# Reading a minibinder's interface with a DnaJ domain protein

The starting design is a 94-residue helical minibinder, modelled against a heat shock protein DnaJ domain protein from Pseudobacteroides.

Target sequence: MGNEELNLMLEKLTKLRDQLVKLNEKTGALDRARGMREEILKVGWKGIMEKYHPDVNTQDPAANELFKMYKFVYEDMKKKMMDM

Starting design: MREEDEEHAKKIVIKLQELAETLISDDLDKDGRKDVKKKMKEISNELEEFFKKHEEDEELKRILRFASKLFSELEVEVFFIFPERERERERERE

In silico complex, binder last:
Amino acid sequence: MGNEELNLMLEKLTKLRDQLVKLNEKTGALDRARGMREEILKVGWKGIMEKYHPDVNTQDPAANELFKMYKFVYEDMKKKMMDM
Amino acid sequence: MREEDEEHAKKIVIKLQELAETLISDDLDKDGRKDVKKKMKEISNELEEFFKKHEEDEELKRILRFASKLFSELEVEVFFIFPERERERERERE
């Protein structure tokens, strides 16, 4: 395993991180996802469903879209726990 | 790491950089969004395959974990920027 090759890859990944910082400054997506993760950890998935599940918000398209986002974040959290 | 594995790893990182640059640009149409999602799935499979192949190489695993973290952040960006268009388009046509 060549350390020089590993360092070049690390340098490229650092540049990618900087690109993602720029993208997030434009979109705010990572900040929103972090906030959603923190809320899920605080109130639990049951608490999120009580607020945003379509059955509770049957005629509110904004709540339904928000629920989809919370579900994506929750599934991502579960995926990372299983990869551990 | 073999030369062929090294080249494969470089291609994965280049693909990620190209996707990030594409998303910073706001000129994507429906076909461009589908292409981004397709490329992300390809990269996900390549990363998983690479982790399995180099399971015992701790320094490579550290770098691959960094790449996977950045890929995960890119997935979040894509989902929040591009809603589930395939399902929405299908329902709109029905």

The binder sits on the target through its first and third helices. Helix 1 runs along the target from E5 to K26. Helix 3 crosses a hydrophobic strip that includes target L6, L10, L13 and L20, then continues over target A29, M69 and F72. All structures and outcomes here are computational predictions, not measurements.

## 1. M1→S and F80→L

With M1→S and F80→L, the binder may well bind the target much as before, the prediction suggests. Binder position 1 lets go of target M1. Binder F80 reaches target A29, R32, A33, M36, M69, F72 and V73, while the smaller leucine keeps only A29 and M69. The contacts don't explain why this costs so little. The start remains the running best.

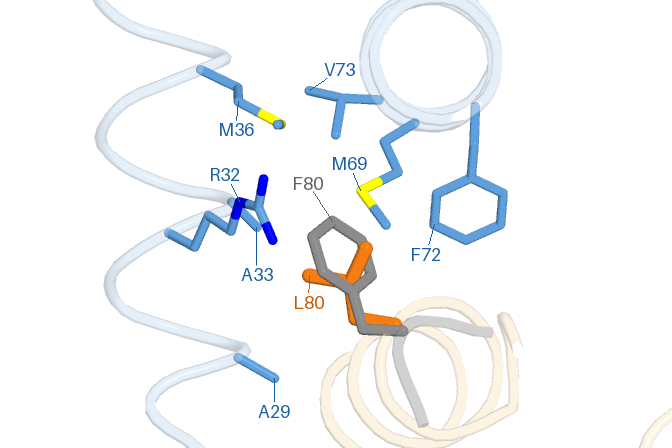
F80→L beside target A29, M69 and F72, with the old side chain gray, the new one orange and target residues blue. Throughout, dashed lines are the polar contacts of just the one model drawn; the text follows the consensus of the predictions, so the two can differ.

## 2. E73→L and E88→K

Here's my read on E73→L and E88→K: probably no real difference in predicted affinity. Binder L73 keeps target L30 and adds L20. Binder K88 removes a like-charge pairing with target E65 but finds no lasting partner. Both changes look chemically sensible, yet neither is carried forward.

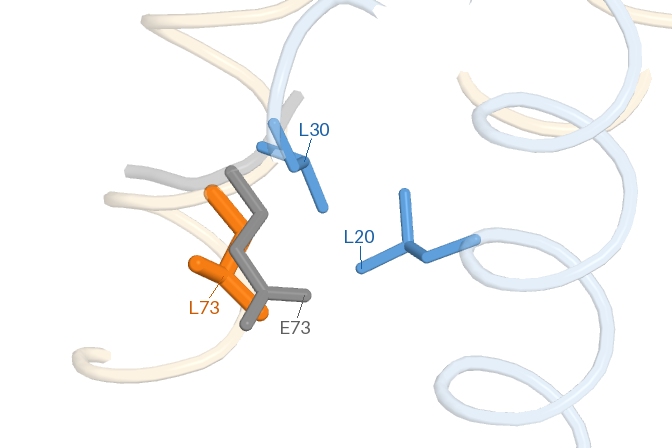
E73→L beside target L20 and L30.

## 3. E77→K

In the model, E77→K renders the binder far less sticky toward the target. Binder E77 rests against target L23 and hydrogen-bonds to T27; with lysine, no reliable bound arrangement emerges. Lysine's side chain cannot accept a hydrogen bond, so losing that link, or reversing the charge, may be responsible.

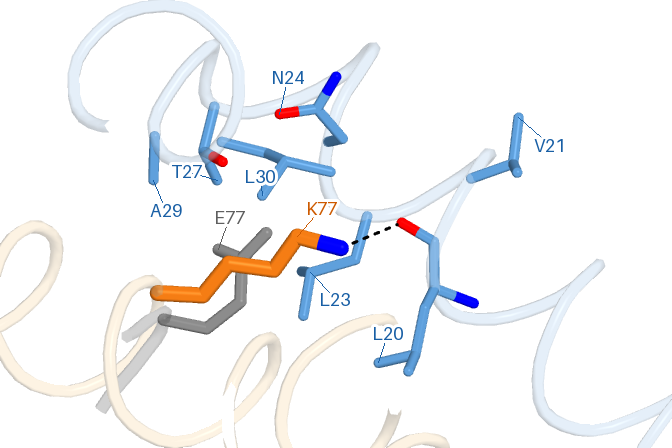
E77→K near target L23, T27 and L30.

## 4. A67→D and S72→Y

Change: A67→D and S72→Y. Predicted effect on the binder's hold: far looser. Binder A67 lies against target L13, and binder S72 hydrogen-bonds to target K80, but the variant cannot be placed with confidence. Burying a charge against leucine is a plausible cause, as is crowding by tyrosine.

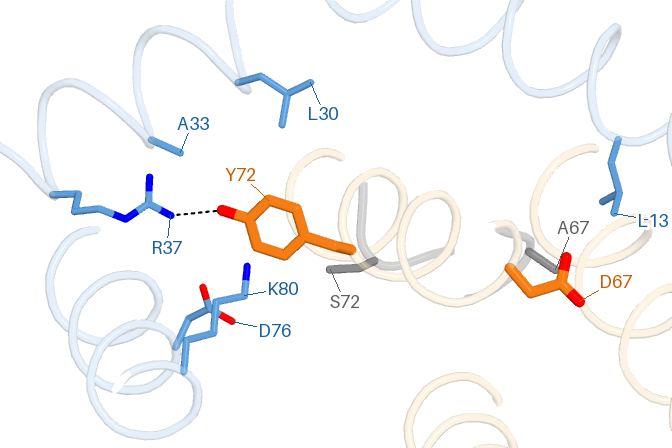
A67→D and S72→Y with target L13, D76 and K80.

## 5. Q17→Y and S72→R

The Q17→Y and S72→R replacements severely compromise predicted affinity. Binder Q17 normally touches target L16 and hydrogen-bonds to the backbone of target K12. Tyrosine may break that bond, while arginine at binder 72 could repel target K80. Without a trustworthy pose, neither explanation can be checked.

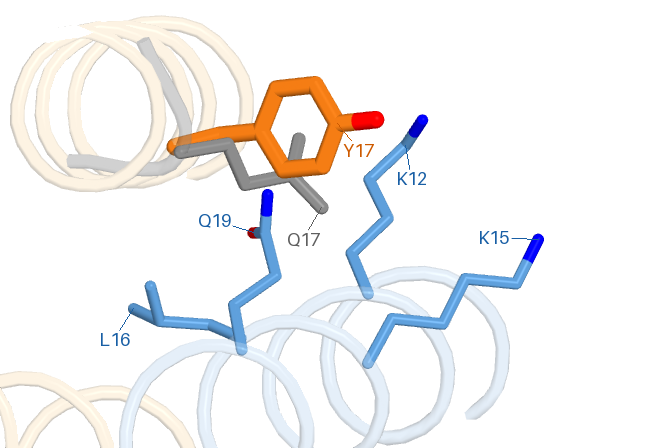
Q17→Y, laid onto the earlier design's pose, near target K12, L16 and Q19.

## 6. P83→I

With P83→I, the binder is expected to bind the target more avidly. Binder P83 only grazes target E65, whereas isoleucine settles against target E65, K68 and M69. It offers more nonpolar surface and restores the backbone NH that proline lacks, which may steady helix 3. Binder E75 also gains a salt bridge to target K79. This design becomes the running best.

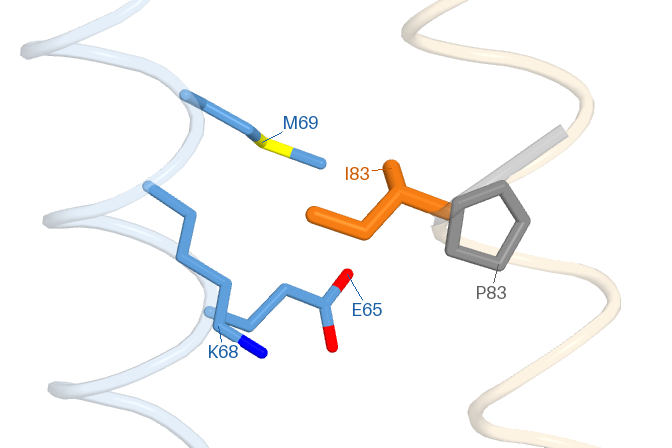
P83→I beside target E65, K68 and M69.

## 7. V13→E

My read on V13→E: probably a large loss in predicted affinity. Binder V13 nestles against target K12 and L13. Glutamate loses L13 and ends up near target E5, another negative charge. The binder shifts, and its A9 leaves target M9, suggesting that this patch accommodates an acid poorly.

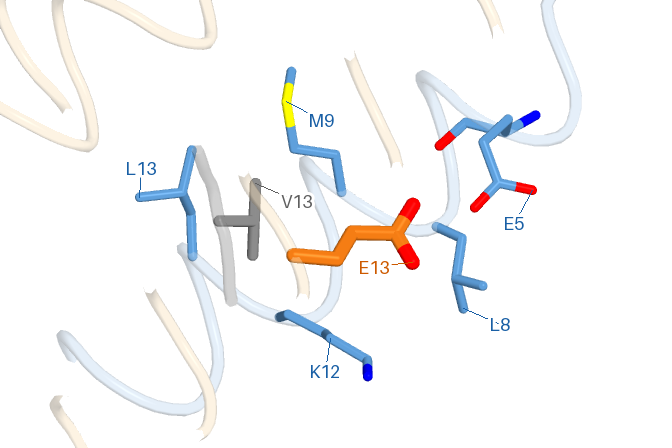
V13→E among target E5, M9, K12 and L13.

## 8. E6→I and F79→G

In the prediction, E6→I and F79→G render the binder stickier toward the target. Binder I6 still touches target E5, without glutamate's like charge. Binder F79 lies against target K68, M69 and F72, whereas glycine merely brushes F72. Binder K10 and V13 also pick up target M9. Relief of repulsion is an appealing explanation, but neither replacement is tested alone. Both join P83→I in the running best.

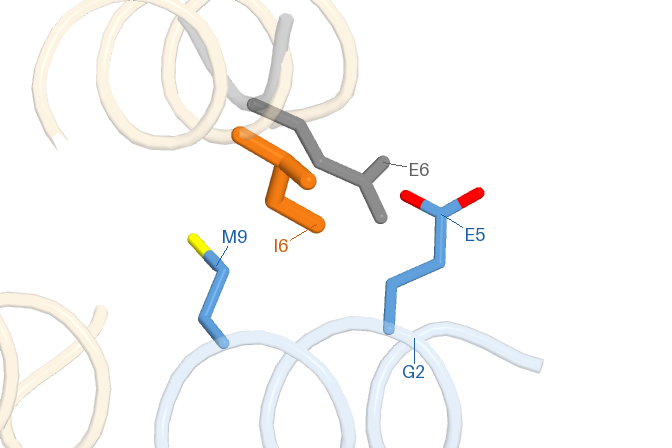
E6→I near target G2, E5 and M9, with the old binder laid onto the new pose.

## 9. E7→D and F66→H

Change: E7→D and F66→H. Modelled effect on the binder's hold: much looser. Binder position 7 has no lasting target contact either way. Binder F66 spans target L10, L13, T14 and R17, but histidine keeps only L10, and the pose moves. The smaller, more polar ring is the likelier cause.

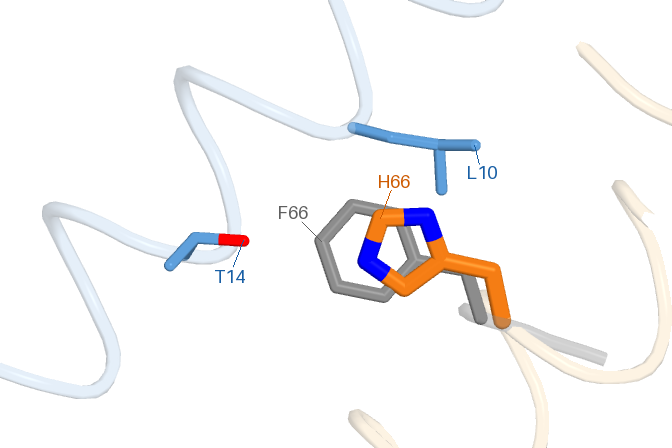
F66→H near target L10 and T14, with the old binder laid onto the new pose.

## 10. D57→N and F66→A

The D57→N and F66→A replacements sharply reduce computed affinity. Binder position 57, in a loop, makes no steady contact before or after. Alanine at binder 66 scarcely reaches target L10 and gives up the ring's other partners. Suspicion again falls on losing F66, though the pair cannot establish that.

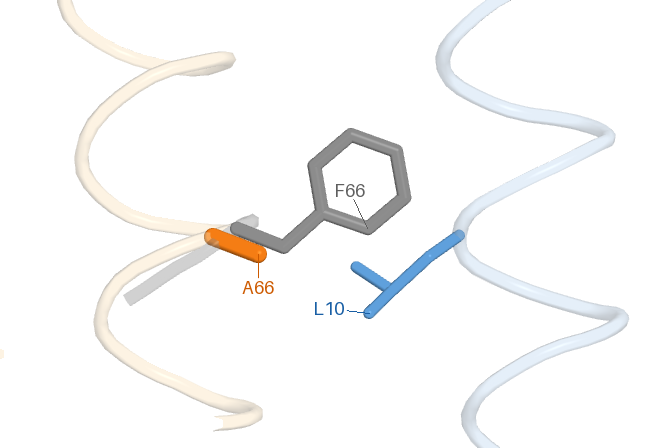
F66→A beside target L10, with the old binder laid onto the new pose.

## 11. R2→L

With R2→L, the binder is predicted to bind about as before. Binder R2 only skims target L6, and leucine finds no regular partner, although binder M1 now touches L6. Position 2 seems peripheral, and the replacement is not kept.

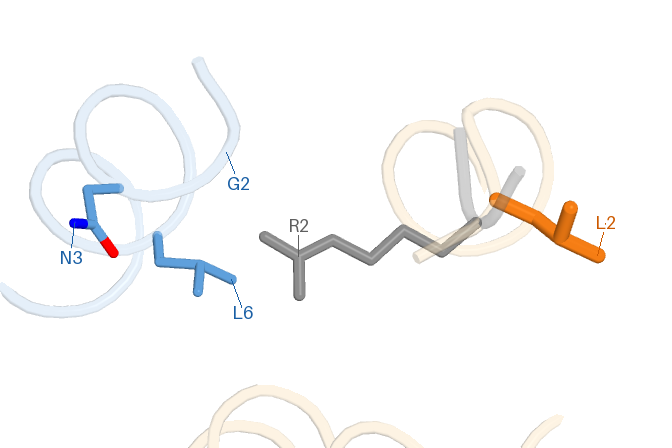
R2→L near target G2, N3 and L6.

## 12. E75→Y

Here's my read on E75→Y: probably no real change in modelled affinity. Binder E75 forms salt bridges with target K79 and K80 but sits near the negative D76. Tyrosine trades both attraction and repulsion for packing against target F72 and D76. The exchange appears roughly even, and E75 stays.

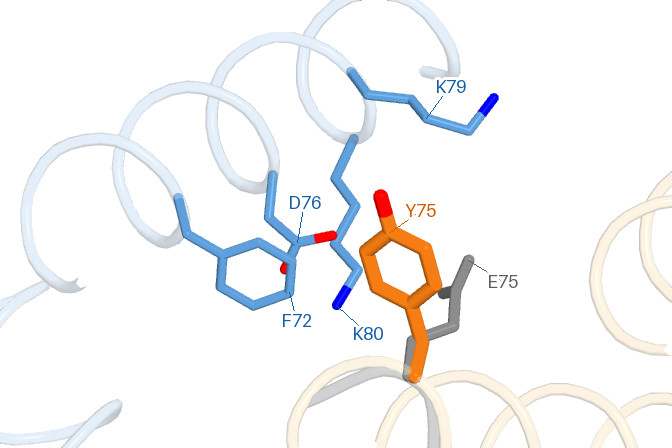
E75→Y among target F72, D76, K79 and K80.

## 13. F80→L

As modelled here, F80→L renders the binder less sticky toward the target. Leucine keeps the same target partners, A29, R32, A33, M69, F72 and V73, but may fill their pocket less fully. Farther away, binder F66 loses target T14 and R17.

Design 1 tolerates this replacement alongside M1→S, but it still has the neighbouring binder F79. Perhaps the ring at 80 matters more once that neighbour is gone, though the designs differ elsewhere too.

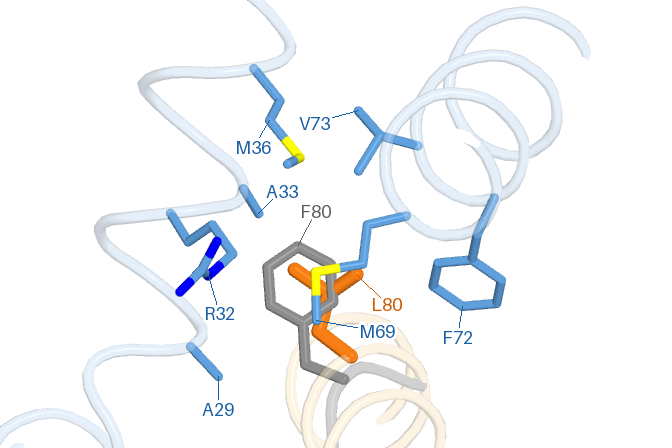
F80→L among target A29, R32, A33, M69, F72 and V73.

## 14. A67→K and E75→D

Change: A67→K and E75→D. Expected effect on the binder's hold: far looser. Binder K67 loses alanine's contact with target L13. The shorter binder D75 loses the bridges to target K79 and K80 yet remains near target D76, and the pose shifts. Either replacement could contribute; design 4 also puts a charge at 67 and fares badly.

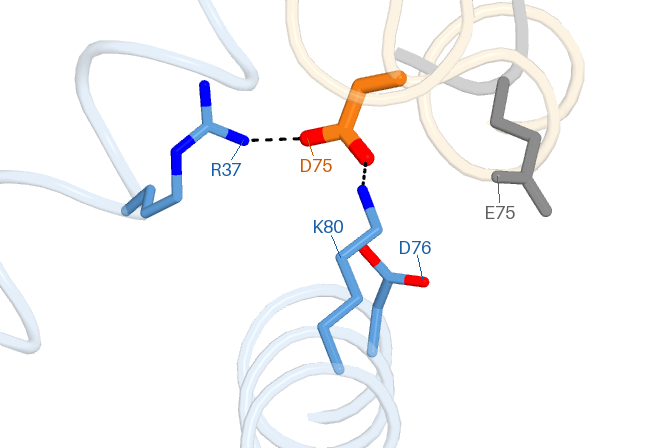
E75→D near target R37, D76 and K80, with the old binder laid onto the new pose.

## 15. V13→I and L74→I

The V13→I and L74→I replacements greatly weaken predicted affinity. Binder position 13 keeps target M9 but exchanges K12 and L13 for L10. Binder position 74 keeps target L20 and adds L13 and R17. These new contacts come with a displaced binder. Both replacements preserve hydrophobicity, so shape probably matters at one or both sites.

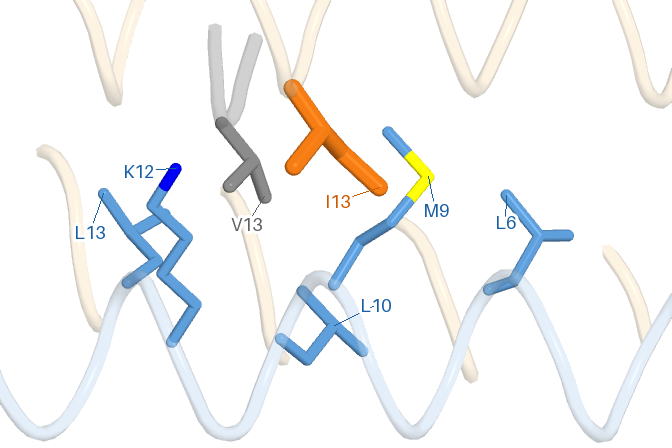
V13→I among target M9, L10, K12 and L13.

## 16. L16→K and F66→M

With L16→K and F66→M, the binder is predicted to bind far less avidly. No dependable pose remains to inspect. Binder L16 lightly touches target L13 and L16, so lysine would bring charge to a greasy surface. Flexible methionine may also substitute poorly for the flat ring of binder F66.

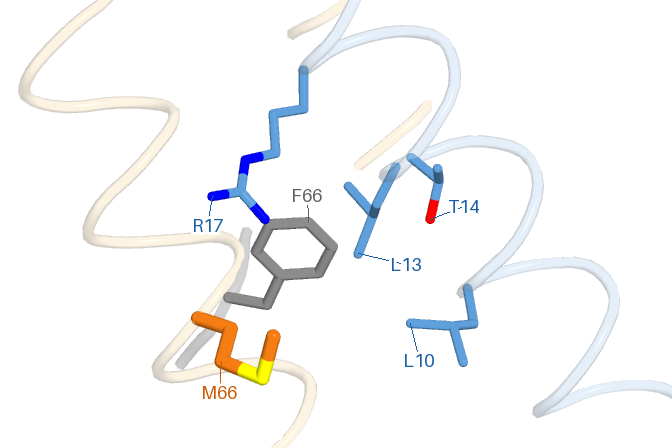
F66→M, laid onto the earlier design's pose, near target L10, L13, T14 and R17.

## 17. F66→A

My read on F66→A: probably a large loss in computed affinity. Alanine just brushes target L10 and loses L13, T14 and R17. Helix 1 slips too, with binder A9 moving from target M9 to L6. This isolates what design 10 suggests: removing the ring is enough to cause the loss, perhaps because it keeps the binder in register.

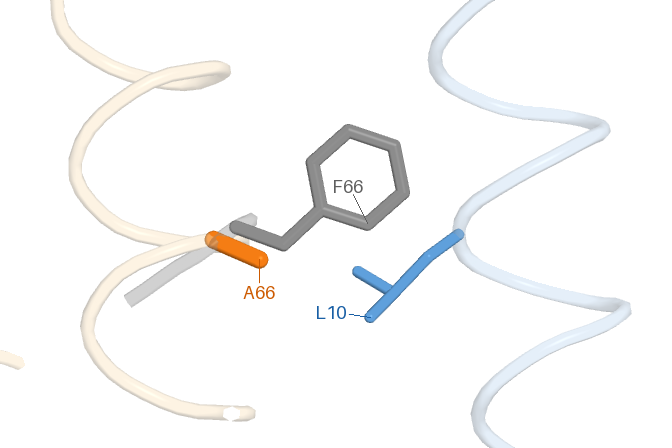
F66→A next to target L10, with the old binder laid onto the new pose.

## What this target wants

The overall best is design 8, carrying E6→I, F79→G and P83→I. It is predicted to bind far better than the start, with a confidently modelled interface.

Final design: MREEDIEHAKKIVIKLQELAETLISDDLDKDGRKDVKKKMKEISNELEEFFKKHEEDEELKRILRFASKLFSELEVEVGFIFIERERERERERE

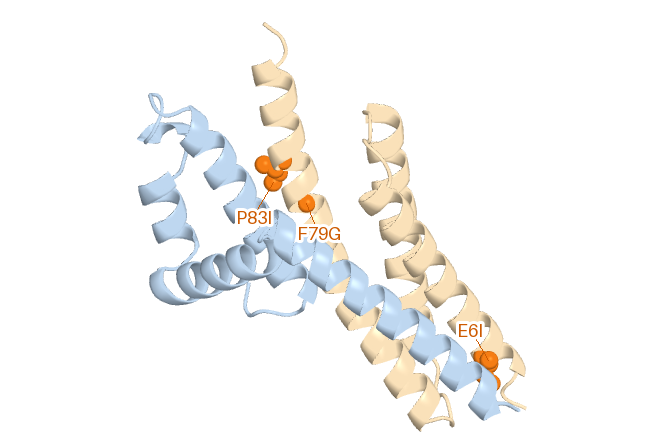
The final complex, with the target pale blue, the binder pale orange and side chains that differ from the start as orange spheres.

The predictions favor well-fitted nonpolar side chains along binder helix 3. Phenylalanine at 66, covering target L10, L13, T14 and R17, has the strongest support. Isoleucine improves on proline at 83, against target E65, K68 and M69. In the final background, phenylalanine also beats leucine at 80, in the pocket around target A29 and M69. Among polar positions, the predictions favor keeping binder E77, which hydrogen-bonds to target T27, while binder 75 accepts glutamate or tyrosine.

On helix 1, they favor valine at 13, against target M9, K12 and L13. Binder I6, beside target E5, is favored together with G79, their separate contributions unknown.

The clearest things to avoid in the binder are glutamate at 13, lysine at 77 and alanine at 66. Paired replacements also argue, less firmly, against charge at 16 or 67, bulky residues at 72, and assuming that similar hydrophobic side chains are interchangeable at 13 and 74.